Biochemist: The target is a DUF4248 domain-containing protein from Bacteroidaceae: MINGQKEQAEQEFRLRTYKKNELAMMYFPDVSKAAASRNFRRWIRNCPPMMKELDAMGYDKNRQYLLKAEVAVIVKHLGEPF

The starting antibody Fv, numbered sequentially along each chain (HC heavy, LC light), is: VH: EVQLVQSGAEVKKPGASVKVSCEASGYTSSVLWINWVRQATGQGPEWMGWMLLEVSYTGYAQKFQGRVTLTGDTSISTAYMELSSLRSEDTAVYYCARVRPQALRGGFYIILLWGRGTLVTVSS VL: DIVMTQSPSILSASVGDRVTITCRASQTIDDDLAWYQQKPAEAPKLLIYKASNLQSGVPSRFSGSGSGTEFTLTISSLQPDDFGIYYCQQSDPDTWNFGQGTKVEIK

The predicted pose of the binder on its target:
Amino acid sequence: MINGQKEQAEQEFRLRTYKKNELAMMYFPDVSKAAASRNFRRWIRNCPPMMKELDAMGYDKNRQYLLKAEVAVIVKHLGEPF
Amino acid sequence: EVQLVQSGAEVKKPGASVKVSCEASGYTSSVLWINWVRQATGQGPEWMGWMLLEVSYTGYAQKFQGRVTLTGDTSISTAYMELSSLRSEDTAVYYCARVRPQALRGGFYIILLWGRGTLVTVSS
Amino acid sequence: DIVMTQSPSILSASVGDRVTITCRASQTIDDDLAWYQQKPAEAPKLLIYKASNLQSGVPSRFSGSGSGTEFTLTISSLQPDDFGIYYCQQSDPDTWNFGQGTKVEIK
């Protein structure tokens, strides 16, 4: 931002590790963090094919981070958030 | 301006393999979802598989499981489709296609950009 | 495995006619359906996405409707440029099934 451009290379969705609430806010930018997190958990829970893939790769519902490969699965099923 | 540039036409004998390339020409993001679809003369399109180029994340249509392999080289933004044990029924135009799954469109998956196609002819 | 079946296989119509093409899915796909137009020696071109949304640049005479298992593509006033083959497509994350096509011929 400081050098006059909003990092043009940063304007697209990037495949990387995210905190779960970080990614949730990207999908639900117009609500509170708590509401975004609830909505995001509901989307994941209500998509059995996605849950099956995540479980197969060792997804941990209690971990606060999503690994790069898990993010790829989520994006496949839910679409890129922007 | 992004284009999908495919390798040229191939003539193969039954039992051989073919490897078709698809380069995303121009500036591209690091997130490239590439699908492969083929179309035989007088037939509808037939989906073969998808690949997210940056990671080893692929899916294959059941009809092609075991015969098709999708690979990629992110350094040159190129996806590859290799189809083995070719038969005459595999004669078709093979397309790569870029998808961008976008949650803002309700998670809809549409094909926004097609390569021009690669004719693969399998004959004795 | 979901089968997409189109009808009719061939449709002959005059310029100005209202044309309707039907696509049936063997099980519900909600509104996850796209329509494409393909002209000879070209890749398919997207017309309609999410059953009823007109893709940018597509003439407003094209419209789509339906949900679940039954879908239609309508051309309100057929033009000479509308000849070609039309395909429906299920746009699911794990499987992409196309219909067999409907050829539209202009008299």
């Amino acid at each position: 931002m400081i050098n006059g451009q909003k990092e043009q290379a940063e304007q697209e969705f990037r495949l990387r590790t995210y905190k779960k609430n970080e990614l949730a806010m990207m999908y639900f930018p117009d609500v509170s963090k708590a509401a975004a997190s609830r909505n995001f958990r509901r989307w994941i829970r209500n998509c059995p094919p996605m849950m099956k893939e995540l479980d197969a790769m060792g997804y941990d519902k209690n971990r606060q981070y999503l690994l790069k490969a898990e993010v790829a699965v989520i994006v496949k099923h839910l679409g890129e958030p922007f | 301006e992004v284009q999908l540039v495919q390798s040229g036409a191939e003539v193969k004998k039954p039992g051989a393999s073919v490897k078709v390339s698809c380069e995303a020409s121009g500036y591209t993001s690091s997130v490239l979802w590439i699908n492969w679809v083929r179309q035989a003369t007088g037939q509808g399109p037939e989906w073969m598989g998808w690949m997210l180029l940056e990671v080893s994340y692929t899916g294959y249509a059941q009809k092609f499981q075991g015969r098709v392999t999708l690979t990629g080289d992110t350094s040159i933004s190129t996806a590859y489709m290799e189809l083995s044990s070719l038969r005459s029924e595999d004669t078709a135009v093979y397309y790569c296609a870029r998808v961008r799954p976008q949650a803002l469109r309700g998670g809809f998956y549409i094909i926004l950009l097609w390569g021009r196609g690669t004719l693969v002819t399998v004959s004795s | 495995d979901i089968v997409m079946t189109q009808s009719p296989s061939i449709l002959s119509a005059s310029v100005g006619d209202r044309v309707t093409i039907t696509c049936r899915a063997s099980q519900t796909i909600d509104d996850d359906l796209a329509w494409y137009q393909q002209k000879p020696a070209e890749a398919p071109k997207l017309l309609i996405y999410k059953a009823s949304n007109l893709q940018s640049g597509v003439p407003s005479r094209f419209s789509g409707s339906g949900s679940g298992t039954e879908f239609t593509l309508t051309i309100s006033s057929l033009q000479p440029d509308d000849f070609g083959i039309y395909y429906c497509q299920q746009s699911d994350p794990d499987t992409w099934n196309f219909g067999q096509g409907t050829k539209v011929e202009i008299k």

Structural biologist: All structures and binding effects here are computed predictions, not experimental measurements.

Biochemist: Characterise the effect of HC Y27->D + LC D94->N on binding.

Structural biologist: Unfavourable: predicted binding suffers relative to the starting design, which remains our reference. LC D94 forms a salt bridge with target K76, while HC Y27 has no steady contact. The variant has no reliable pose. Losing the bridge may matter, but the two substitutions cannot be separated.

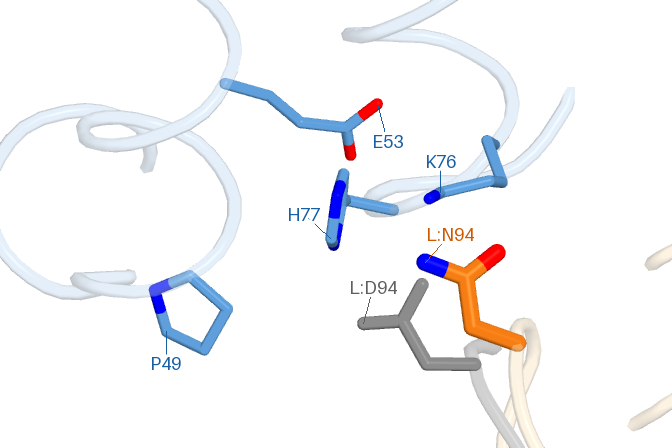
LC D94->N overlaid on the reference pose near target E53, K76 and H77, with the old side chain gray, the new one orange and target residues blue. The close-ups each come from a single predicted structure, whose polar contacts are dashed; the discussion ignores those that don't recur across predictions.

Biochemist: If I introduce HC P101->A + HC Y109->W, what happens?

Structural biologist: Predicted binding increases greatly, and this becomes the reference. HC A101 keeps the backbone hydrogen bond with target E80. HC W109 still lies against target K76 and bonds to its backbone, though the bond to target H77 goes. HC V31 gains target L15, and HC R100 now packs against target E80 and bonds to the target F82 backbone. Perhaps the HC CDR3 loop settles better, but neither substitution can take sole credit.

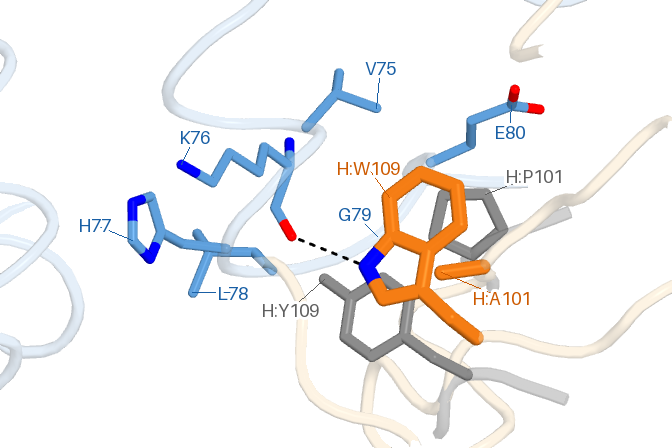
HC P101->A + HC Y109->W beside target V75 through E80.

Biochemist: How would you describe the impact of HC T28->E + HC S29->P + HC R100->Q?

Structural biologist: Strongly negative, the prediction says. HC T28 and S29 only graze target E12, but HC R100 makes a salt bridge with target E80 that neutral glutamine cannot keep. That is a plausible cause, though no dependable pose emerges to check it against.

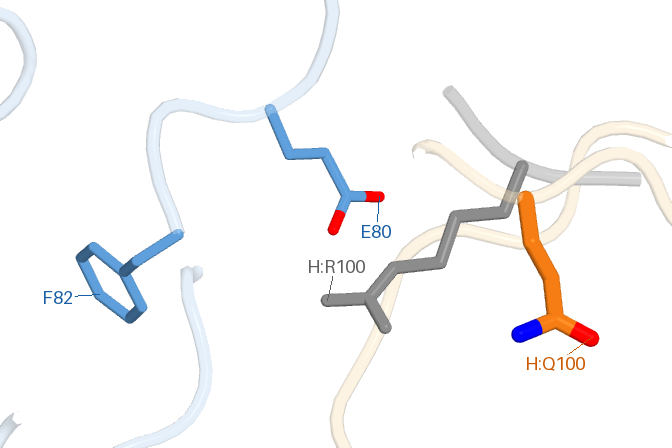
HC R100->Q overlaid on the reference pose near target E80 and F82.

Biochemist: What verdict would you give HC S30->D + HC E54->S + HC G107->F?

Structural biologist: Unfavourable; computed binding goes down. HC D30 gains a salt bridge with target R14, and HC F107 rests on target H77, L78 and G79, where glycine made little contact. HC position 54 stays peripheral, while HC V31 trades target R14 for E80. These contacts do not readily explain the decline.

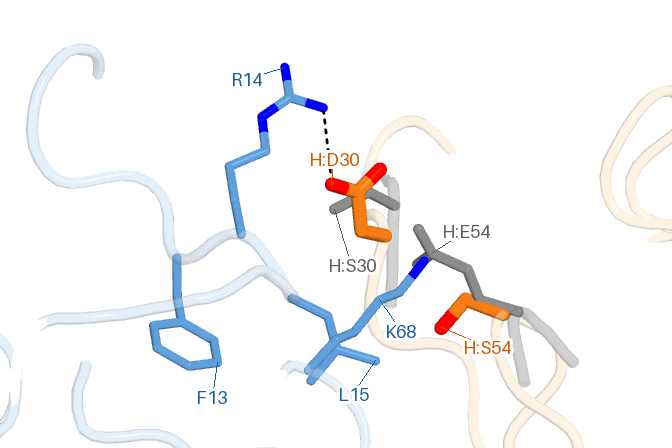
HC S30->D + HC E54->S with target F13, R14, L15 and K68.

Biochemist: Is HC S30->T + HC L112->D deleterious?

Structural biologist: Yes, severely so in the model. HC T30 skims the target much as serine does, and HC position 112 has no steady contact either way. Yet HC V31, W33 and R100 lose their packing against target R14, V75 and E80, respectively. A charge replacing leucine at the base of HC CDR3 may disturb the loops indirectly.

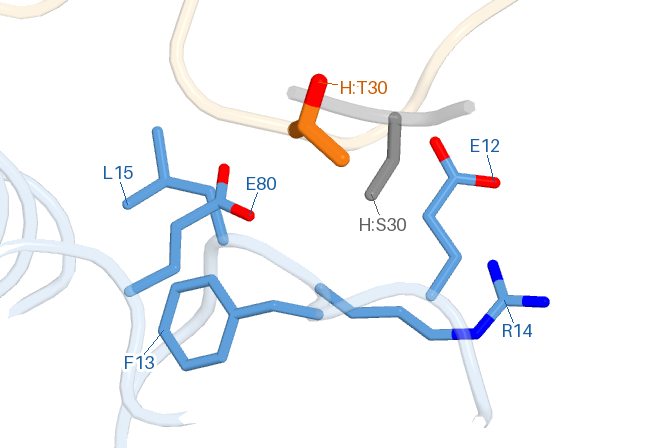
HC S30->T near target E12 through L15 and E80.

Biochemist: Hypothetically, would HC V31->R + HC R100->L make binding worse or better?

Structural biologist: Much worse, by prediction. HC V31 sits against target F13, R14 and L15, whereas arginine pairs with target E80 instead. Leucine at HC 100 loses hold of target E80 and F82, and HC L52 loses target L15. Apparently, bridging to that glutamate from elsewhere cannot replace the original arrangement.

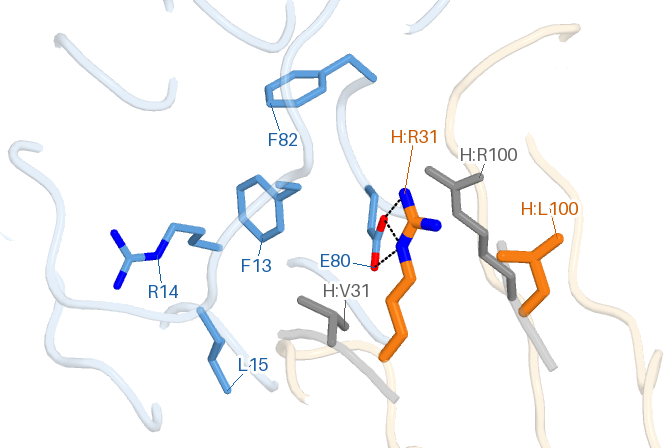
HC V31->R + HC R100->L with target F13, R14, L15, E80 and F82.

Biochemist: Characterise HC W50->Q + HC L52->I + HC R100->Y.

Structural biologist: Unfavourable: modelled binding suffers badly, and the antibody cannot be placed with confidence. In the reference, HC W50 meets target K76, HC L52 meets target L15, and HC R100 pairs with target E80. Three parts of the site change at once, so the blame is unclear.

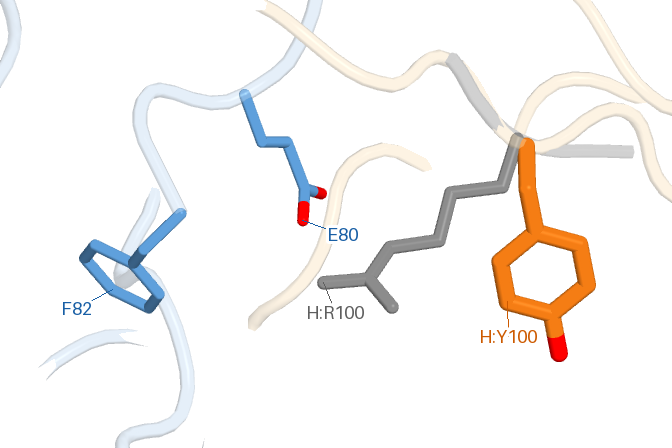
HC R100->Y beside target E80 and F82.

Biochemist: What happens with HC Y57->N + HC G107->Y + LC P93->N?

Structural biologist: Predicted binding decreases sharply, with no trustworthy pose. HC Y57 hydrogen-bonds to target E53 and covers target A72, V73 and K76, a surface asparagine is probably too small to span. Replacing LC P93, which touches target K76, or adding bulk at HC 107 could also contribute.

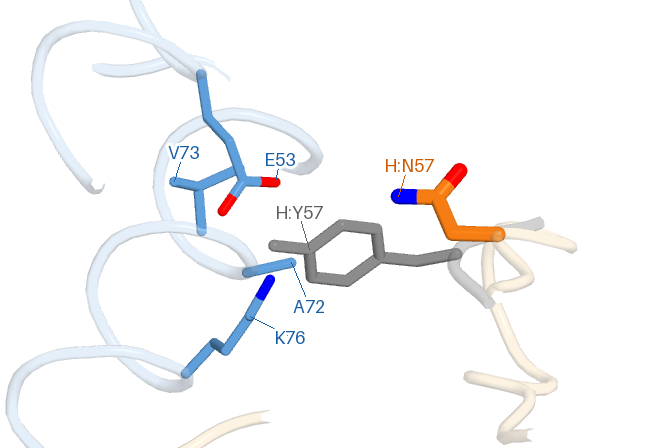
HC Y57->N overlaid on the reference pose near target E53, A72, V73 and K76.

Biochemist: What is the impact of HC T28->I + HC E54->L + HC Y57->F?

Structural biologist: Very negative in the model. Lacking the hydroxyl, HC F57 loses the hydrogen bond to target E53 and now packs against target E53, M57 and V73. HC I28 and L54 contribute little contact. The pose shifts: HC S29 and L52 find new partners, but HC V31 loses target F13 and R14, and HC W33 loses target V75. I infer that the hydroxyl may help position the antibody.

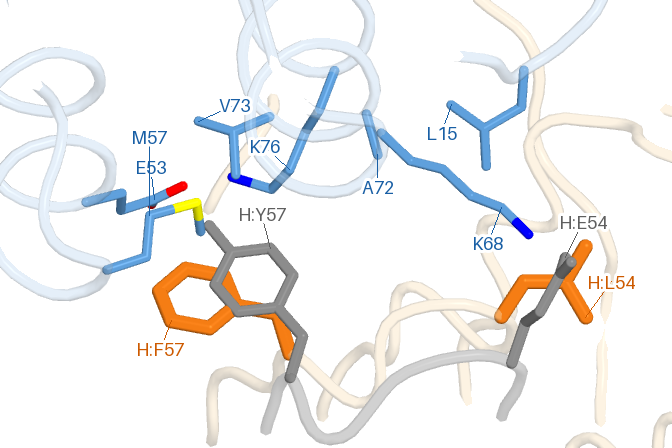
HC Y57->F + HC E54->L with target L15, E53, M57, K68 and V73.

Biochemist: Your verdict on HC V31->D + LC P93->W?

Structural biologist: Unfavourable; expected binding goes far down. Aspartate puts a charge where valine meets the hydrophobic target F13 and L15, and tryptophan adds bulk where proline meets target K76. Either could hurt, but the pose is too uncertain to tell.

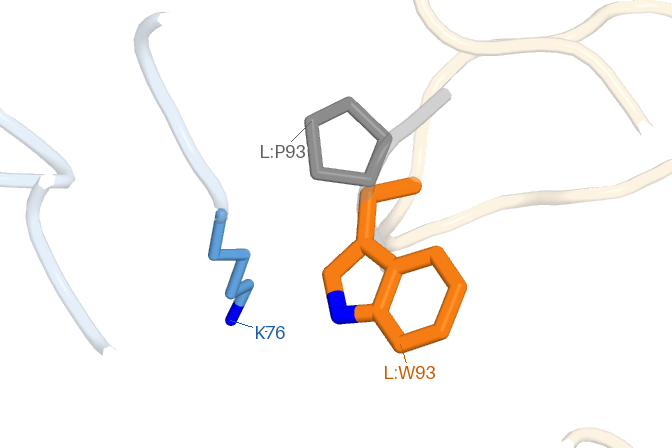
LC P93->W overlaid on the reference pose beside target K76.

Biochemist: Is HC S30->T + HC V55->I + HC Q102->S deleterious?

Structural biologist: No; it is predicted to be advantageous, and becomes the reference. HC T30 now packs against target E12, while HC I55 keeps target L15 but releases K68. HC S102 hydrogen-bonds to the backbone of target F82, a residue glutamine only brushes, and HC L104 gains packing there too. The smaller serine may let the loop approach, though the gain belongs to the trio. Threonine's presence here also suggests that HC L112->D drives the earlier loss.

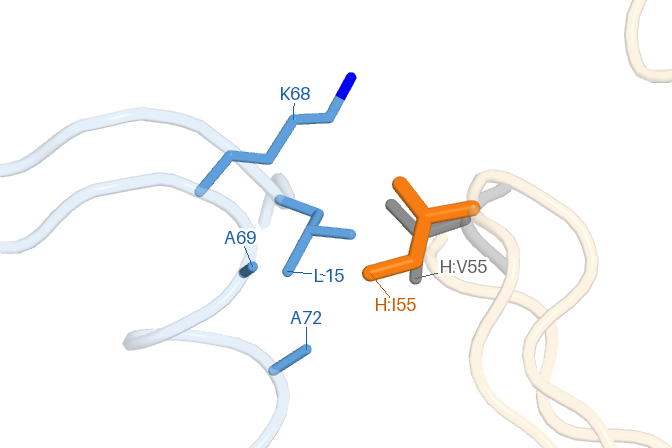
HC V55->I with target L15, K68, A69 and A72.

Biochemist: Would HC E54->R + HC G107->A be worse or better?

Structural biologist: Far worse, as computed, with no settled pose. In this reference, HC E54 lies against target L15 and forms a salt bridge with target K68, so arginine may turn attraction into repulsion. HC G107 hardly touches target L78 and G79, but its loop may need glycine's flexibility.

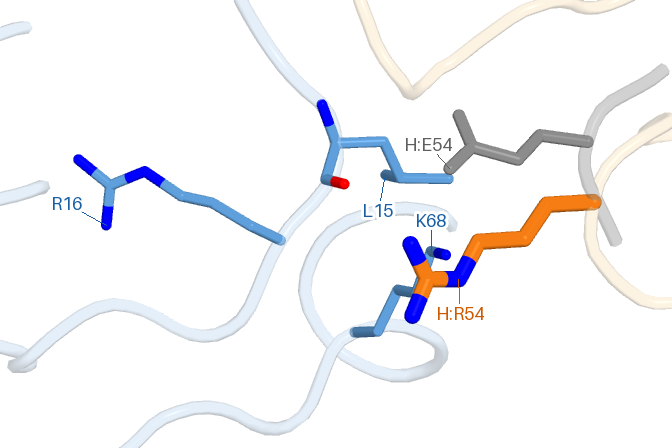
HC E54->R overlaid on the reference pose near target L15, R16 and K68.

Biochemist: Characterise the effect of HC S29->R + HC V31->P.

Structural biologist: Neutral: predicted binding is about the same, so the reference stays. HC P31 keeps valine's hydrophobic contacts with target F13 and L15 but drops R14. HC R29, replacing a marginal serine, packs against target R14 and makes a backbone hydrogen bond with target E12. Repulsion between the two arginines may offset those gains.

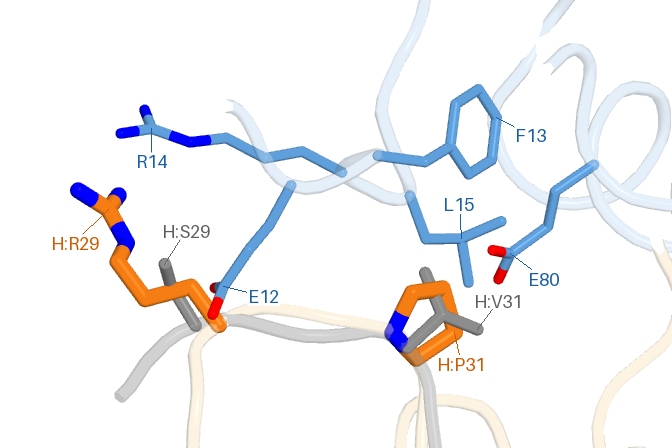
HC S29->R + HC V31->P with target E12 through L15 and E80.

Biochemist: Suppose I introduce HC I55->T + LC D94->W. What happens?

Structural biologist: Modelled binding decreases steeply, leaving no convincing pose. Threonine offers target L15 less hydrophobic surface than isoleucine, and tryptophan cannot keep aspartate's salt bridge with target K76. Both are plausible causes.

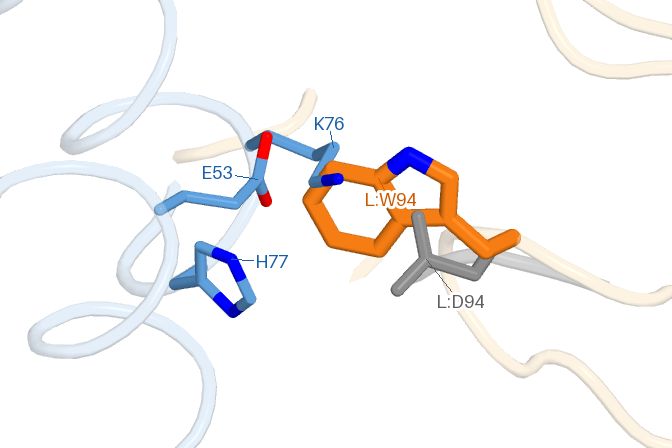
LC D94->W overlaid on the reference pose near target E53, K76 and H77.

Biochemist: How would you describe the impact of HC A101->M + LC D94->E?

Structural biologist: Strongly negative, by prediction. HC M101 keeps the backbone bond with target E80 and adds contact with target L78 and G79. LC E94, like aspartate, pairs with target K76 while sitting near the like-charged target E53. HC R100 does lose its packing against target E80, perhaps through crowding, but the contacts hardly explain so large a drop.

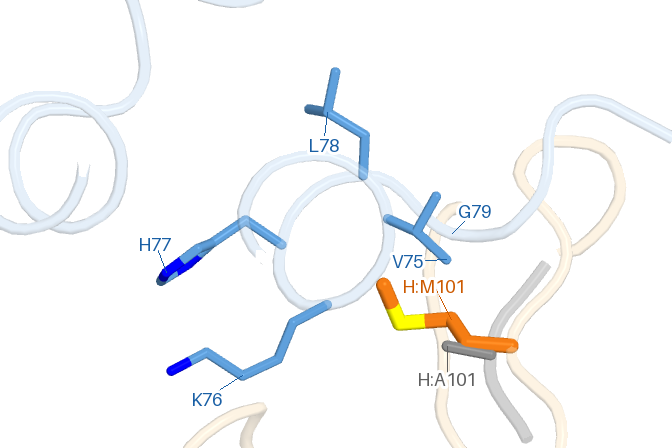
HC A101->M beside target V75 through G79.

Biochemist: Which design is best overall?

Structural biologist: The one carrying HC S30->T + HC V55->I + HC P101->A + HC Q102->S + HC Y109->W, with the LC unchanged. It has a confidently modelled interface and is predicted to bind far better than the start: VH: EVQLVQSGAEVKKPGASVKVSCEASGYTSTVLWINWVRQATGQGPEWMGWMLLEISYTGYAQKFQGRVTLTGDTSISTAYMELSSLRSEDTAVYYCARVRASALRGGFWIILLWGRGTLVTVSS VL: DIVMTQSPSILSASVGDRVTITCRASQTIDDDLAWYQQKPAEAPKLLIYKASNLQSGVPSRFSGSGSGTEFTLTISSLQPDDFGIYYCQQSDPDTWNFGQGTKVEIK

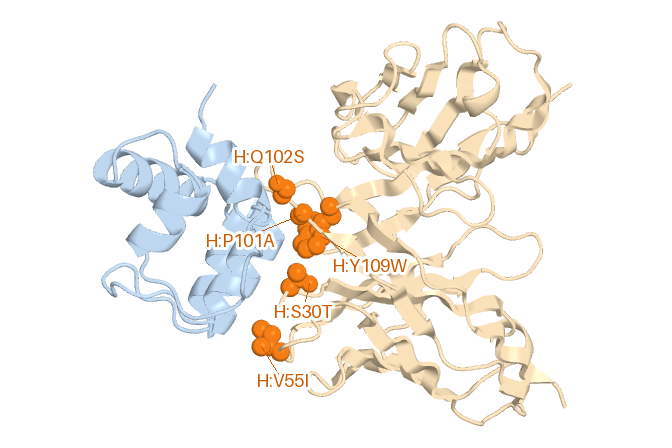
The whole final complex, with the target pale blue, the binder pale orange and side chains that differ from the start as orange spheres.

Biochemist: What does this target want from a binder?

Structural biologist: The predictions favour holding three patches together, although every variant combines substitutions, so individual preferences are inferences. Around target K76, they favour aromatics at HC 33, 50 and 109, tyrosine at HC 57 to bond with target E53, and compact LC P93 beside acidic LC D94.

Along target E12 to L15, they favour threonine at HC 30, a small nonpolar residue at HC 31, and aliphatic side chains at HC 52 and 55, with HC E54 pairing with nearby target K68. At target E80 to F82, they favour arginine at HC 100, small residues at HC 101 to 103 that hydrogen-bond to the target backbone, and HC L104 against target F82.

They argue against combinations that replace HC R100, Y57 or G107 or LC P93 or D94, put charge at HC 31 or 112, or reverse it at HC 54. Added contacts from bulkier side chains do not by themselves mean better predicted binding.